Questions and Answers on Mutations in a Minibinder Against the Sporulation Protein YqfC

The target is the sporulation protein YqfC from an unclassified Desulfotomaculum.

Target sequence: MVRAVDFQKKLKQQISDLLDLPGDVMMDLPRIIMLGSAQMVIENHRGITKYNSEEISISISGGEIVIKGSDLKLRNVLPEEIYVEGGIKSLAFEK
Starting binder, the first template: SDPFRVLTIFIDMEKKKAVIIPAGPEAGPAVLYLLEREIKDGETVTIEELREISREFVEKLKKQQ

In silico complex, binder last:
Amino acid sequence: MVRAVDFQKKLKQQISDLLDLPGDVMMDLPRIIMLGSAQMVIENHRGITKYNSEEISISISGGEIVIKGSDLKLRNVLPEEIYVEGGIKSLAFEK
Amino acid sequence: SDPFRVLTIFIDMEKKKAVIIPAGPEAGPAVLYLLEREIKDGETVTIEELREISREFVEKLKKQQ
Repeated sequence: MVRAVDFQKKLKQQISDLLDLPGDVMMDLPRIIMLGSAQMVIENHRGITKYNSEEISISISGGEIVIKGSDLKLRNVLPEEIYVEGGIKSLAFEK
Repeated sequence: SDPFRVLTIFIDMEKKKAVIIPAGPEAGPAVLYLLEREIKDGETVTIEELREISREFVEKLKKQQ
């Protein structure tokens, strides 16, 4: 399993500057880390609202992330991280 | 020969924007604003679309260097 968090540390300051946000606020934004087409990590979530092999919906600040695909599975569910594995096809953002 | 295996997407629902960060050494720190995308409620974006947008952006940066 590839740990994408280390890659992101180098970019945080630039993202904070581009979004005109303080670094602490940027760290609280929901984020998705795609690892190929078969693994995805969602951070700063507010919980899972729907889960089956074709669709996973995750609550975030201001809305939901809807993940669609095939053979979707949750590999690890941690307090602030959800690991999704499977044939990930699309994302949608809903209020 | 394709180093783009990781994408990071920051989501700001209040500003209705997503900032997409392609992974890999060619992406570098200068990627971010070209990949800024408006979030429309209920709009679906395929994984292949996200990768193609990221790939095109990185190719433009290589030409500017």

All structures here are computed models, and how well each mutant binds is judged by a model's scoring of the interface, not by experiment.

Q: The first mutant carries p.Met13Ser, in a loop of the binder, and p.Thr46Val, in its fourth strand. How does it compare with the template?

A: It is about as good a predicted binder, so the template stays as it is. Binder Met13 packs against the target's Gly62 and Phe93. Ser13 keeps both neighbors and adds a side-chain hydrogen bond to the backbone of target Ser61, which may offset the loss of a greasy side chain. Residue 46 only grazes target Lys89 and Ser90, before and after.

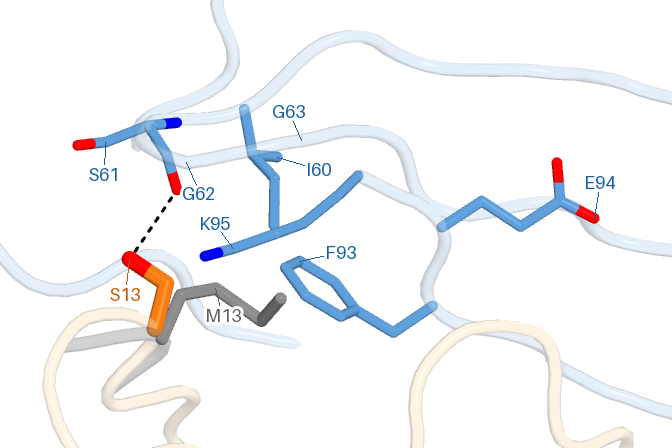
Close-up of p.Met13Ser, with the old side chain in gray, the new one in orange and target residues including Ser61, Gly62 and Phe93 in blue. Only one of the repeated predictions is pictured each time, with dashes for its possible hydrogen bonds; the text goes by what most predictions agree on, which may be fewer bonds.

Q: Leu7 sits in the binder's first strand. What does p.Leu7Pro do?

A: The mutant is a poorer predicted binder, and the mutation is dropped. Leu7 pairs with target Met34 through a backbone hydrogen bond and also packs on it. With Pro7 the model no longer places this part of the interface reliably, so its new contacts can't be read. Proline generally fits badly into the hydrogen-bonding pattern of a strand, a likely reason for the loss.

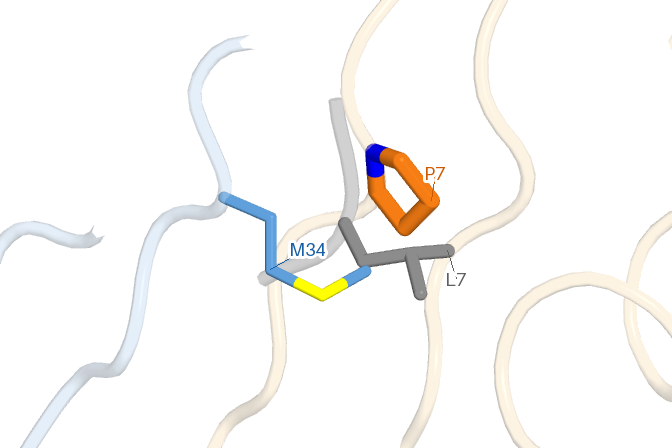
Close-up of p.Leu7Pro beside target Met34.

Q: Two residues earlier in the same strand is Arg5. What follows from p.Arg5Asp, which swaps a positive charge for a negative one?

A: This mutant is a better predicted binder and becomes the new template. The backbone hydrogen bond between binder residue 5 and target Gly36 is there with either side chain. Elsewhere, binder Leu32 now packs on target Leu11. Neither observation clearly explains the gain.

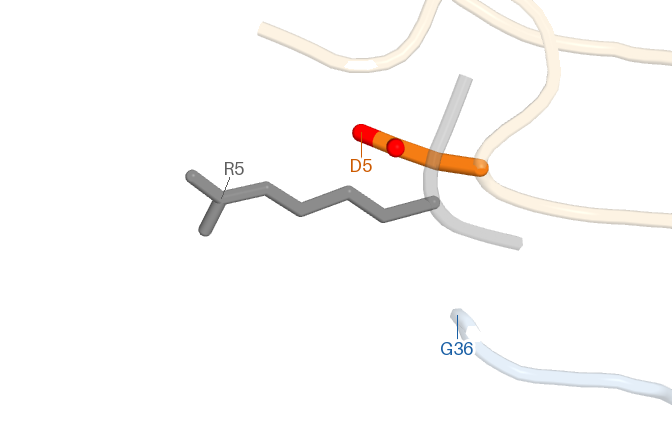
Close-up of p.Arg5Asp beside target Gly36.

Q: Phe10, also in the first strand, is aromatic. Does p.Phe10Trp, a larger aromatic, change the prediction?

A: It does: the mutant is a poorer predicted binder, and Phe10 stays in the template. Phe10 packs on target Ile15, Met26 and Arg31. Trp10 keeps all three and adds Leu29, yet binder Leu32 loses target Gln14 and binder Ile47 loses Leu91. Perhaps the bulkier ring is accommodated only at some cost to its surroundings.

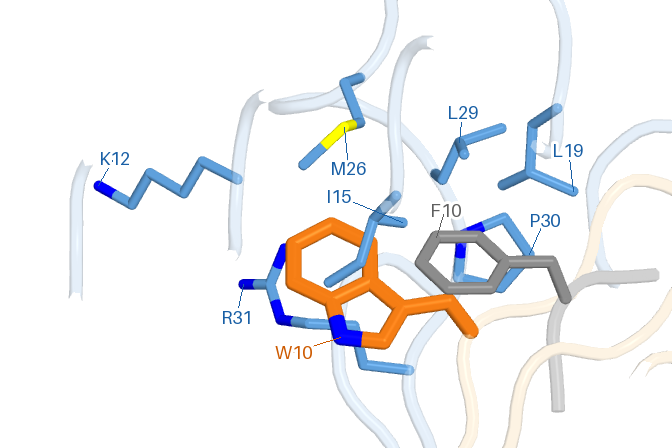
Close-up of p.Phe10Trp among target residues including Ile15, Met26, Leu29 and Arg31.

Q: In the fourth strand, p.Val45Ile makes a greasy side chain slightly larger. What is the result?

A: The mutant is a better predicted binder, and Ile45 joins the template. The backbone hydrogen bond to target Leu91 is kept, although the side chain's own packing on Leu91 is no longer seen. Binder Leu32 gains target Phe7, while binder Leu7 loses its packing on Met34. These mixed changes don't account for the improvement.

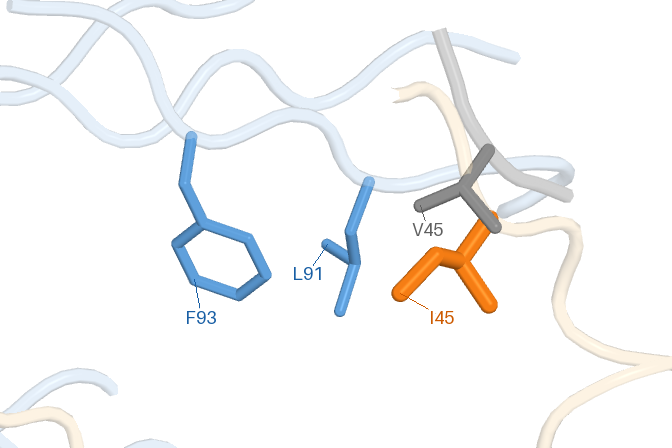
Close-up of p.Val45Ile beside target Leu91 and Phe93.

Q: Leu32 lies in a binder loop. What if p.Leu32Ala cuts it back to a small side chain?

A: The mutant is about as good a predicted binder, and the template is unchanged. Leu32 packs on target Phe7, Lys10, Leu11 and Gln14, whereas Ala32 only brushes Gln14. Binder Leu34 picks up target Ile15, which may partly make up for the lost greasy surface.

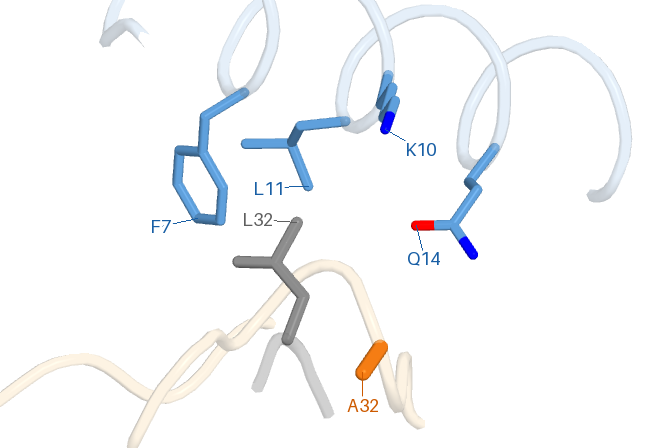
Close-up of p.Leu32Ala beside target Phe7, Lys10, Leu11 and Gln14.

Q: Back at loop position 13, p.Met13Gln brings in a longer polar side chain than serine. How does this mutant do?

A: It is a poorer predicted binder, so Met13 remains. Gln13 still packs on target Gly62 and reaches Ile60, but loses Phe93. Since Ser13 was also polar and kept Phe93 without a clear penalty, the missing contact with that aromatic residue is a more likely reason than polarity alone.

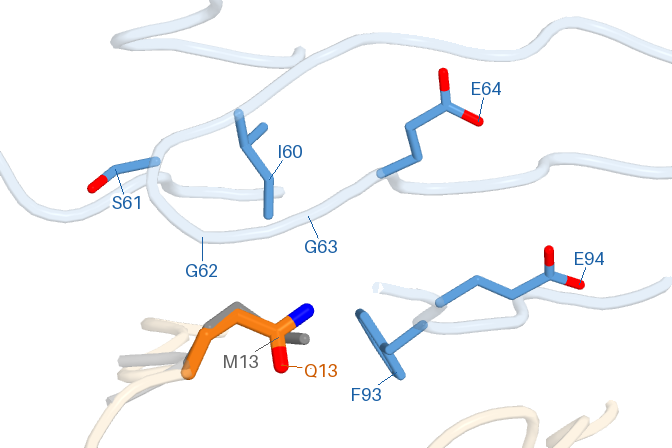
Close-up of p.Met13Gln beside target residues including Ile60, Gly62 and Phe93.

Q: Lys15 is in the same loop. What does p.Lys15Ile, which removes its charge, do?

A: This gives a poorer predicted binder, and Lys15 is retained. Lys15 packs on target Leu19 and Leu21; Ile15 holds on to Leu19 only. Isoleucine is shorter than lysine, which probably limits its reach.

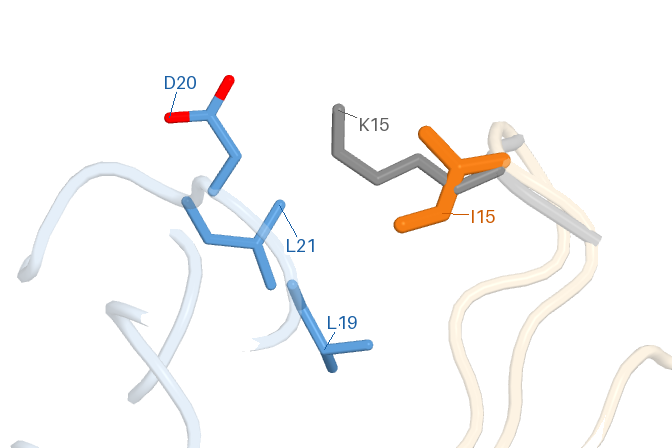
Close-up of p.Lys15Ile beside target Leu19, Asp20 and Leu21.

Q: Leu34 is another loop residue. Does the slightly smaller side chain of p.Leu34Val matter?

A: Hardly: the mutant is about as good a predicted binder as the template, which keeps Leu34. The leucine packs on target Gln14 and Leu18, the valine on Gln14 alone. Elsewhere, binder Leu7 regains Met34 and Ile45 gains Phe93, while Ile47 loses Met34 and Ile88. Such gains and losses may roughly cancel.

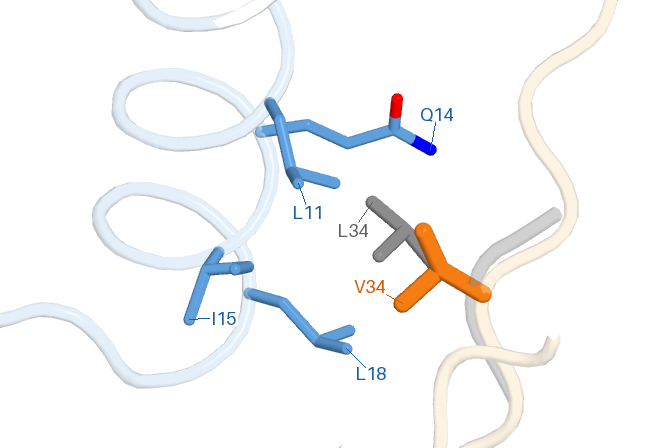
Close-up of p.Leu34Val beside target Leu11, Gln14, Ile15 and Leu18.

Q: The next mutant pairs p.Lys17Glu, in the second strand, with p.Ile39Arg, in a loop. What becomes of it?

A: It is a poorer predicted binder, and neither mutation is carried forward. Lys17 packs on target Leu19 and Ile39 on target Phe93, but Glu17 and Arg39 have no steady contact with the target. Replacing a greasy side chain with a charged one beside Phe93 is a plausible part of the problem, though the pair can't be separated.

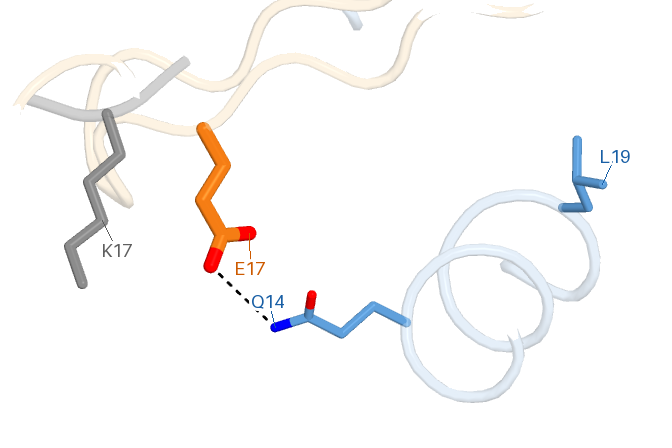
Close-up of p.Lys17Glu beside target Gln14 and Leu19.

Q: Here p.Lys40Met, in a loop, comes with p.Glu43Lys, in the fourth strand. Does the pair help or hurt?

A: It hurts: the mutant is a poorer predicted binder, and the template stands. Both positions touch the target only lightly, residue 40 at Phe93 and residue 43 at Leu91, Ala92 and Phe93, and this is the same after the change. Binder Val19 loses Ile15 and Ile47 loses Met34, but Arg51 gains a hydrogen bond to Ser37. The local contacts leave the result unexplained.

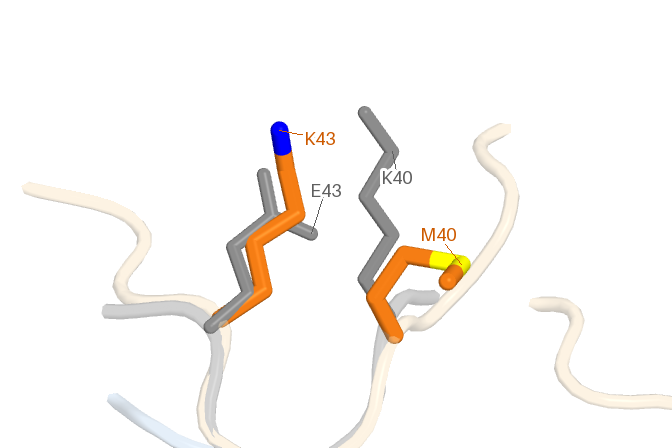
Close-up of p.Lys40Met and p.Glu43Lys, with no target residue near enough to be drawn.

Q: Position 10 returns with p.Phe10Tyr, now alongside p.Ala30Pro in a loop. What is predicted?

A: The mutant is a better predicted binder, and both mutations enter the template. Tyr10 packs on the same target residues as Phe10: Ile15, Met26, Leu29 and Arg31. Ala30 has no steady contact with the target, whereas Pro30 packs on Phe7. That added nonpolar contact may help, but the two mutations were not tested apart.

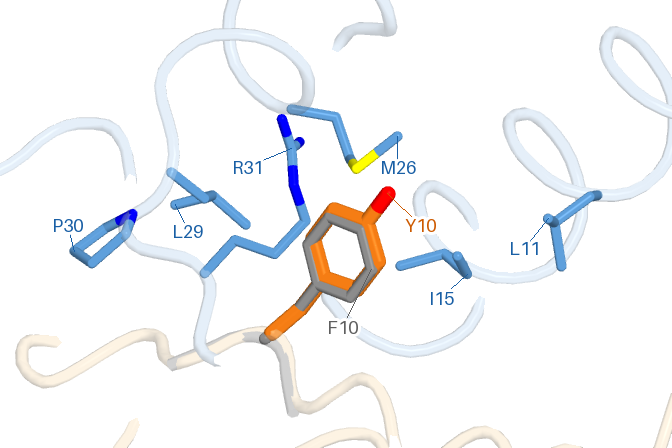
Close-up of p.Phe10Tyr among target residues including Ile15, Met26, Leu29 and Arg31.

Q: What about p.Glu36Phe, in the third strand, together with p.Glu43Arg, in the fourth?

A: This mutant is a far poorer predicted binder, and the template keeps both glutamates. Glu36 lightly touches target Leu18, but Phe36 has no steady contact. Arg43 grazes only Ala92, where Glu43 also reached Leu91 and Phe93. A large greasy side chain without a target partner gains little, yet the contacts lost seem too minor to explain so large a drop.

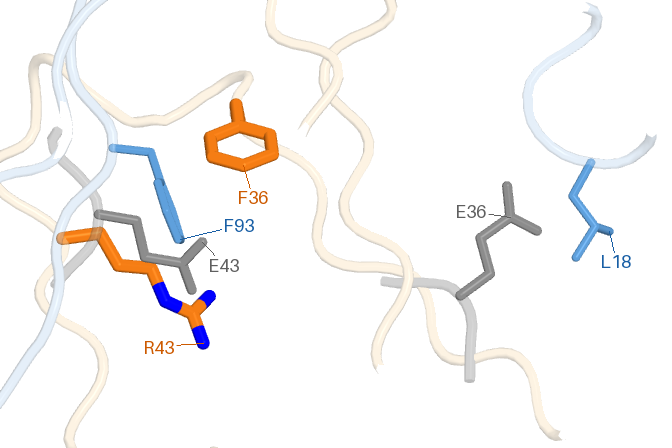
Close-up of p.Glu36Phe and p.Glu43Arg beside target Leu18 and Phe93.

Q: Lys63 sits near the end of the binder's helix. Does p.Lys63Ala make a difference?

A: The mutant is a better predicted binder, and Ala63 is carried forward. Neither side chain has a steady contact with the target, so the interface offers no explanation.

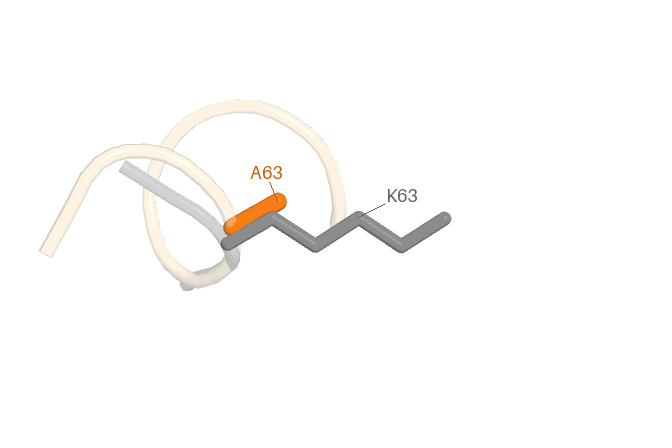
Close-up of p.Lys63Ala, with no target residue near enough to be drawn.

Q: Next, p.Ile11Val, in the first strand, is combined with p.Phe57His, in the helix. Where does this lead?

A: To a poorer predicted binder, so the template doesn't change. Ile11 packs on target Ile32, Ile65 and Phe93. Val11 keeps Phe93 and the backbone hydrogen bond with Pro30, but loses the two isoleucines, as might be expected of a smaller side chain. Residue 57 has no steady target contact either way, and its share of the result is unknown.

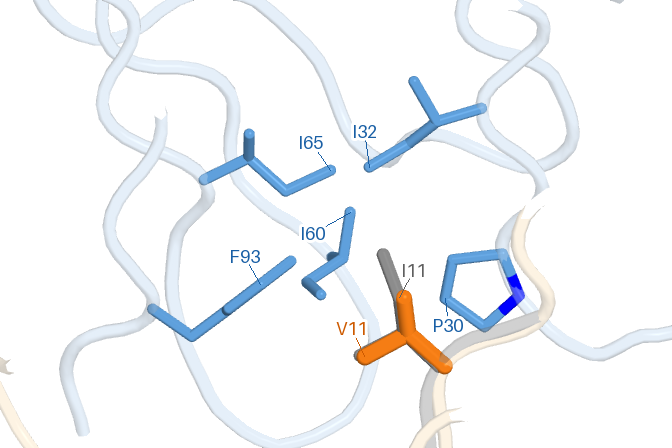
Close-up of p.Ile11Val beside target residues including Pro30, Ile32, Ile65 and Phe93.

Q: Arg51 is in the helix. Can p.Arg51Lys, which preserves the positive charge, stand in for it?

A: Not by this prediction: the mutant is a poorer predicted binder, and Arg51 stays. The arginine side chain hydrogen-bonds to the backbone of target Gly36, while Lys51 merely packs against that glycine. Charge alone therefore seems not to be enough; the lost hydrogen bond is the likely reason.

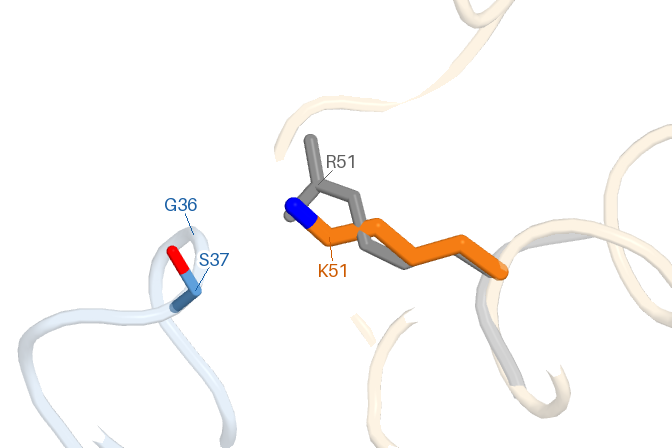
Close-up of p.Arg51Lys beside target Gly36 and Ser37.

Q: Finally, p.Met13Trp and p.Leu32Val change two loops at once. How does the mutant fare?

A: It is a far poorer predicted binder, and neither mutation is kept. Trp13 touches the same target residues as Met13: Ile60, Gly62, Phe93 and Glu94. Val32 keeps Leu11 but loses Phe7, Lys10 and Gln14. Because Ala32 gave up similar contacts with little effect, the bulky Trp13 may be the larger burden, but the pair doesn't prove it.

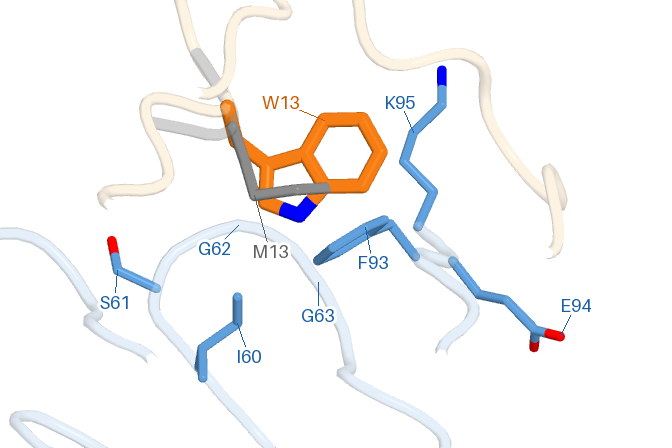
Close-up of p.Met13Trp beside target residues including Ile60, Gly62, Phe93 and Glu94.

The best design is the last template, with p.Arg5Asp, p.Phe10Tyr, p.Ala30Pro, p.Val45Ile and p.Lys63Ala. It is a far better predicted binder than the starting design.

Final binder: SDPFDVLTIYIDMEKKKAVIIPAGPEAGPPVLYLLEREIKDGETITIEELREISREFVEKLKAQQ

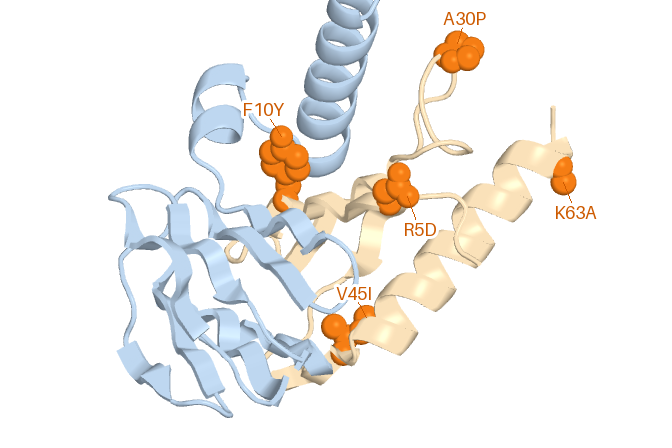
The whole final complex, with the target in pale blue, the binder in pale orange and the side chains that differ from the start as orange spheres.

What does this target want from a binder? The predictions favor a first strand that pairs with the target's backbone from Pro30 to Gly36, and a fourth strand that does the same near Leu91 and Phe93. Proline at position 7 is best avoided. Position 11 appears to want a full-sized isoleucine, although valine was tried only in a pair. Position 10 suits phenylalanine or tyrosine better than tryptophan, and position 45 favors isoleucine over valine.

Around target Phe93, the binder does well with Met13 and Ile39. Serine is tolerated at 13, glutamine is not favored, and tryptophan is suspect. Arginine at 39 looks unwise, with the doubt that it came with another mutation. Lys15 should keep its long side chain, and Arg51 its hydrogen bond to target Gly36. Positions 32 and 34 pack on the target's first helix but tolerate trimming, so they offer room for variation.

Aspartate is preferred to arginine at 5 and alanine to lysine at 63, for reasons the contacts don't show. Positive charge at 43 appeared only in poorer mutants, each time with a second mutation, so keeping Glu43 is the cautious choice.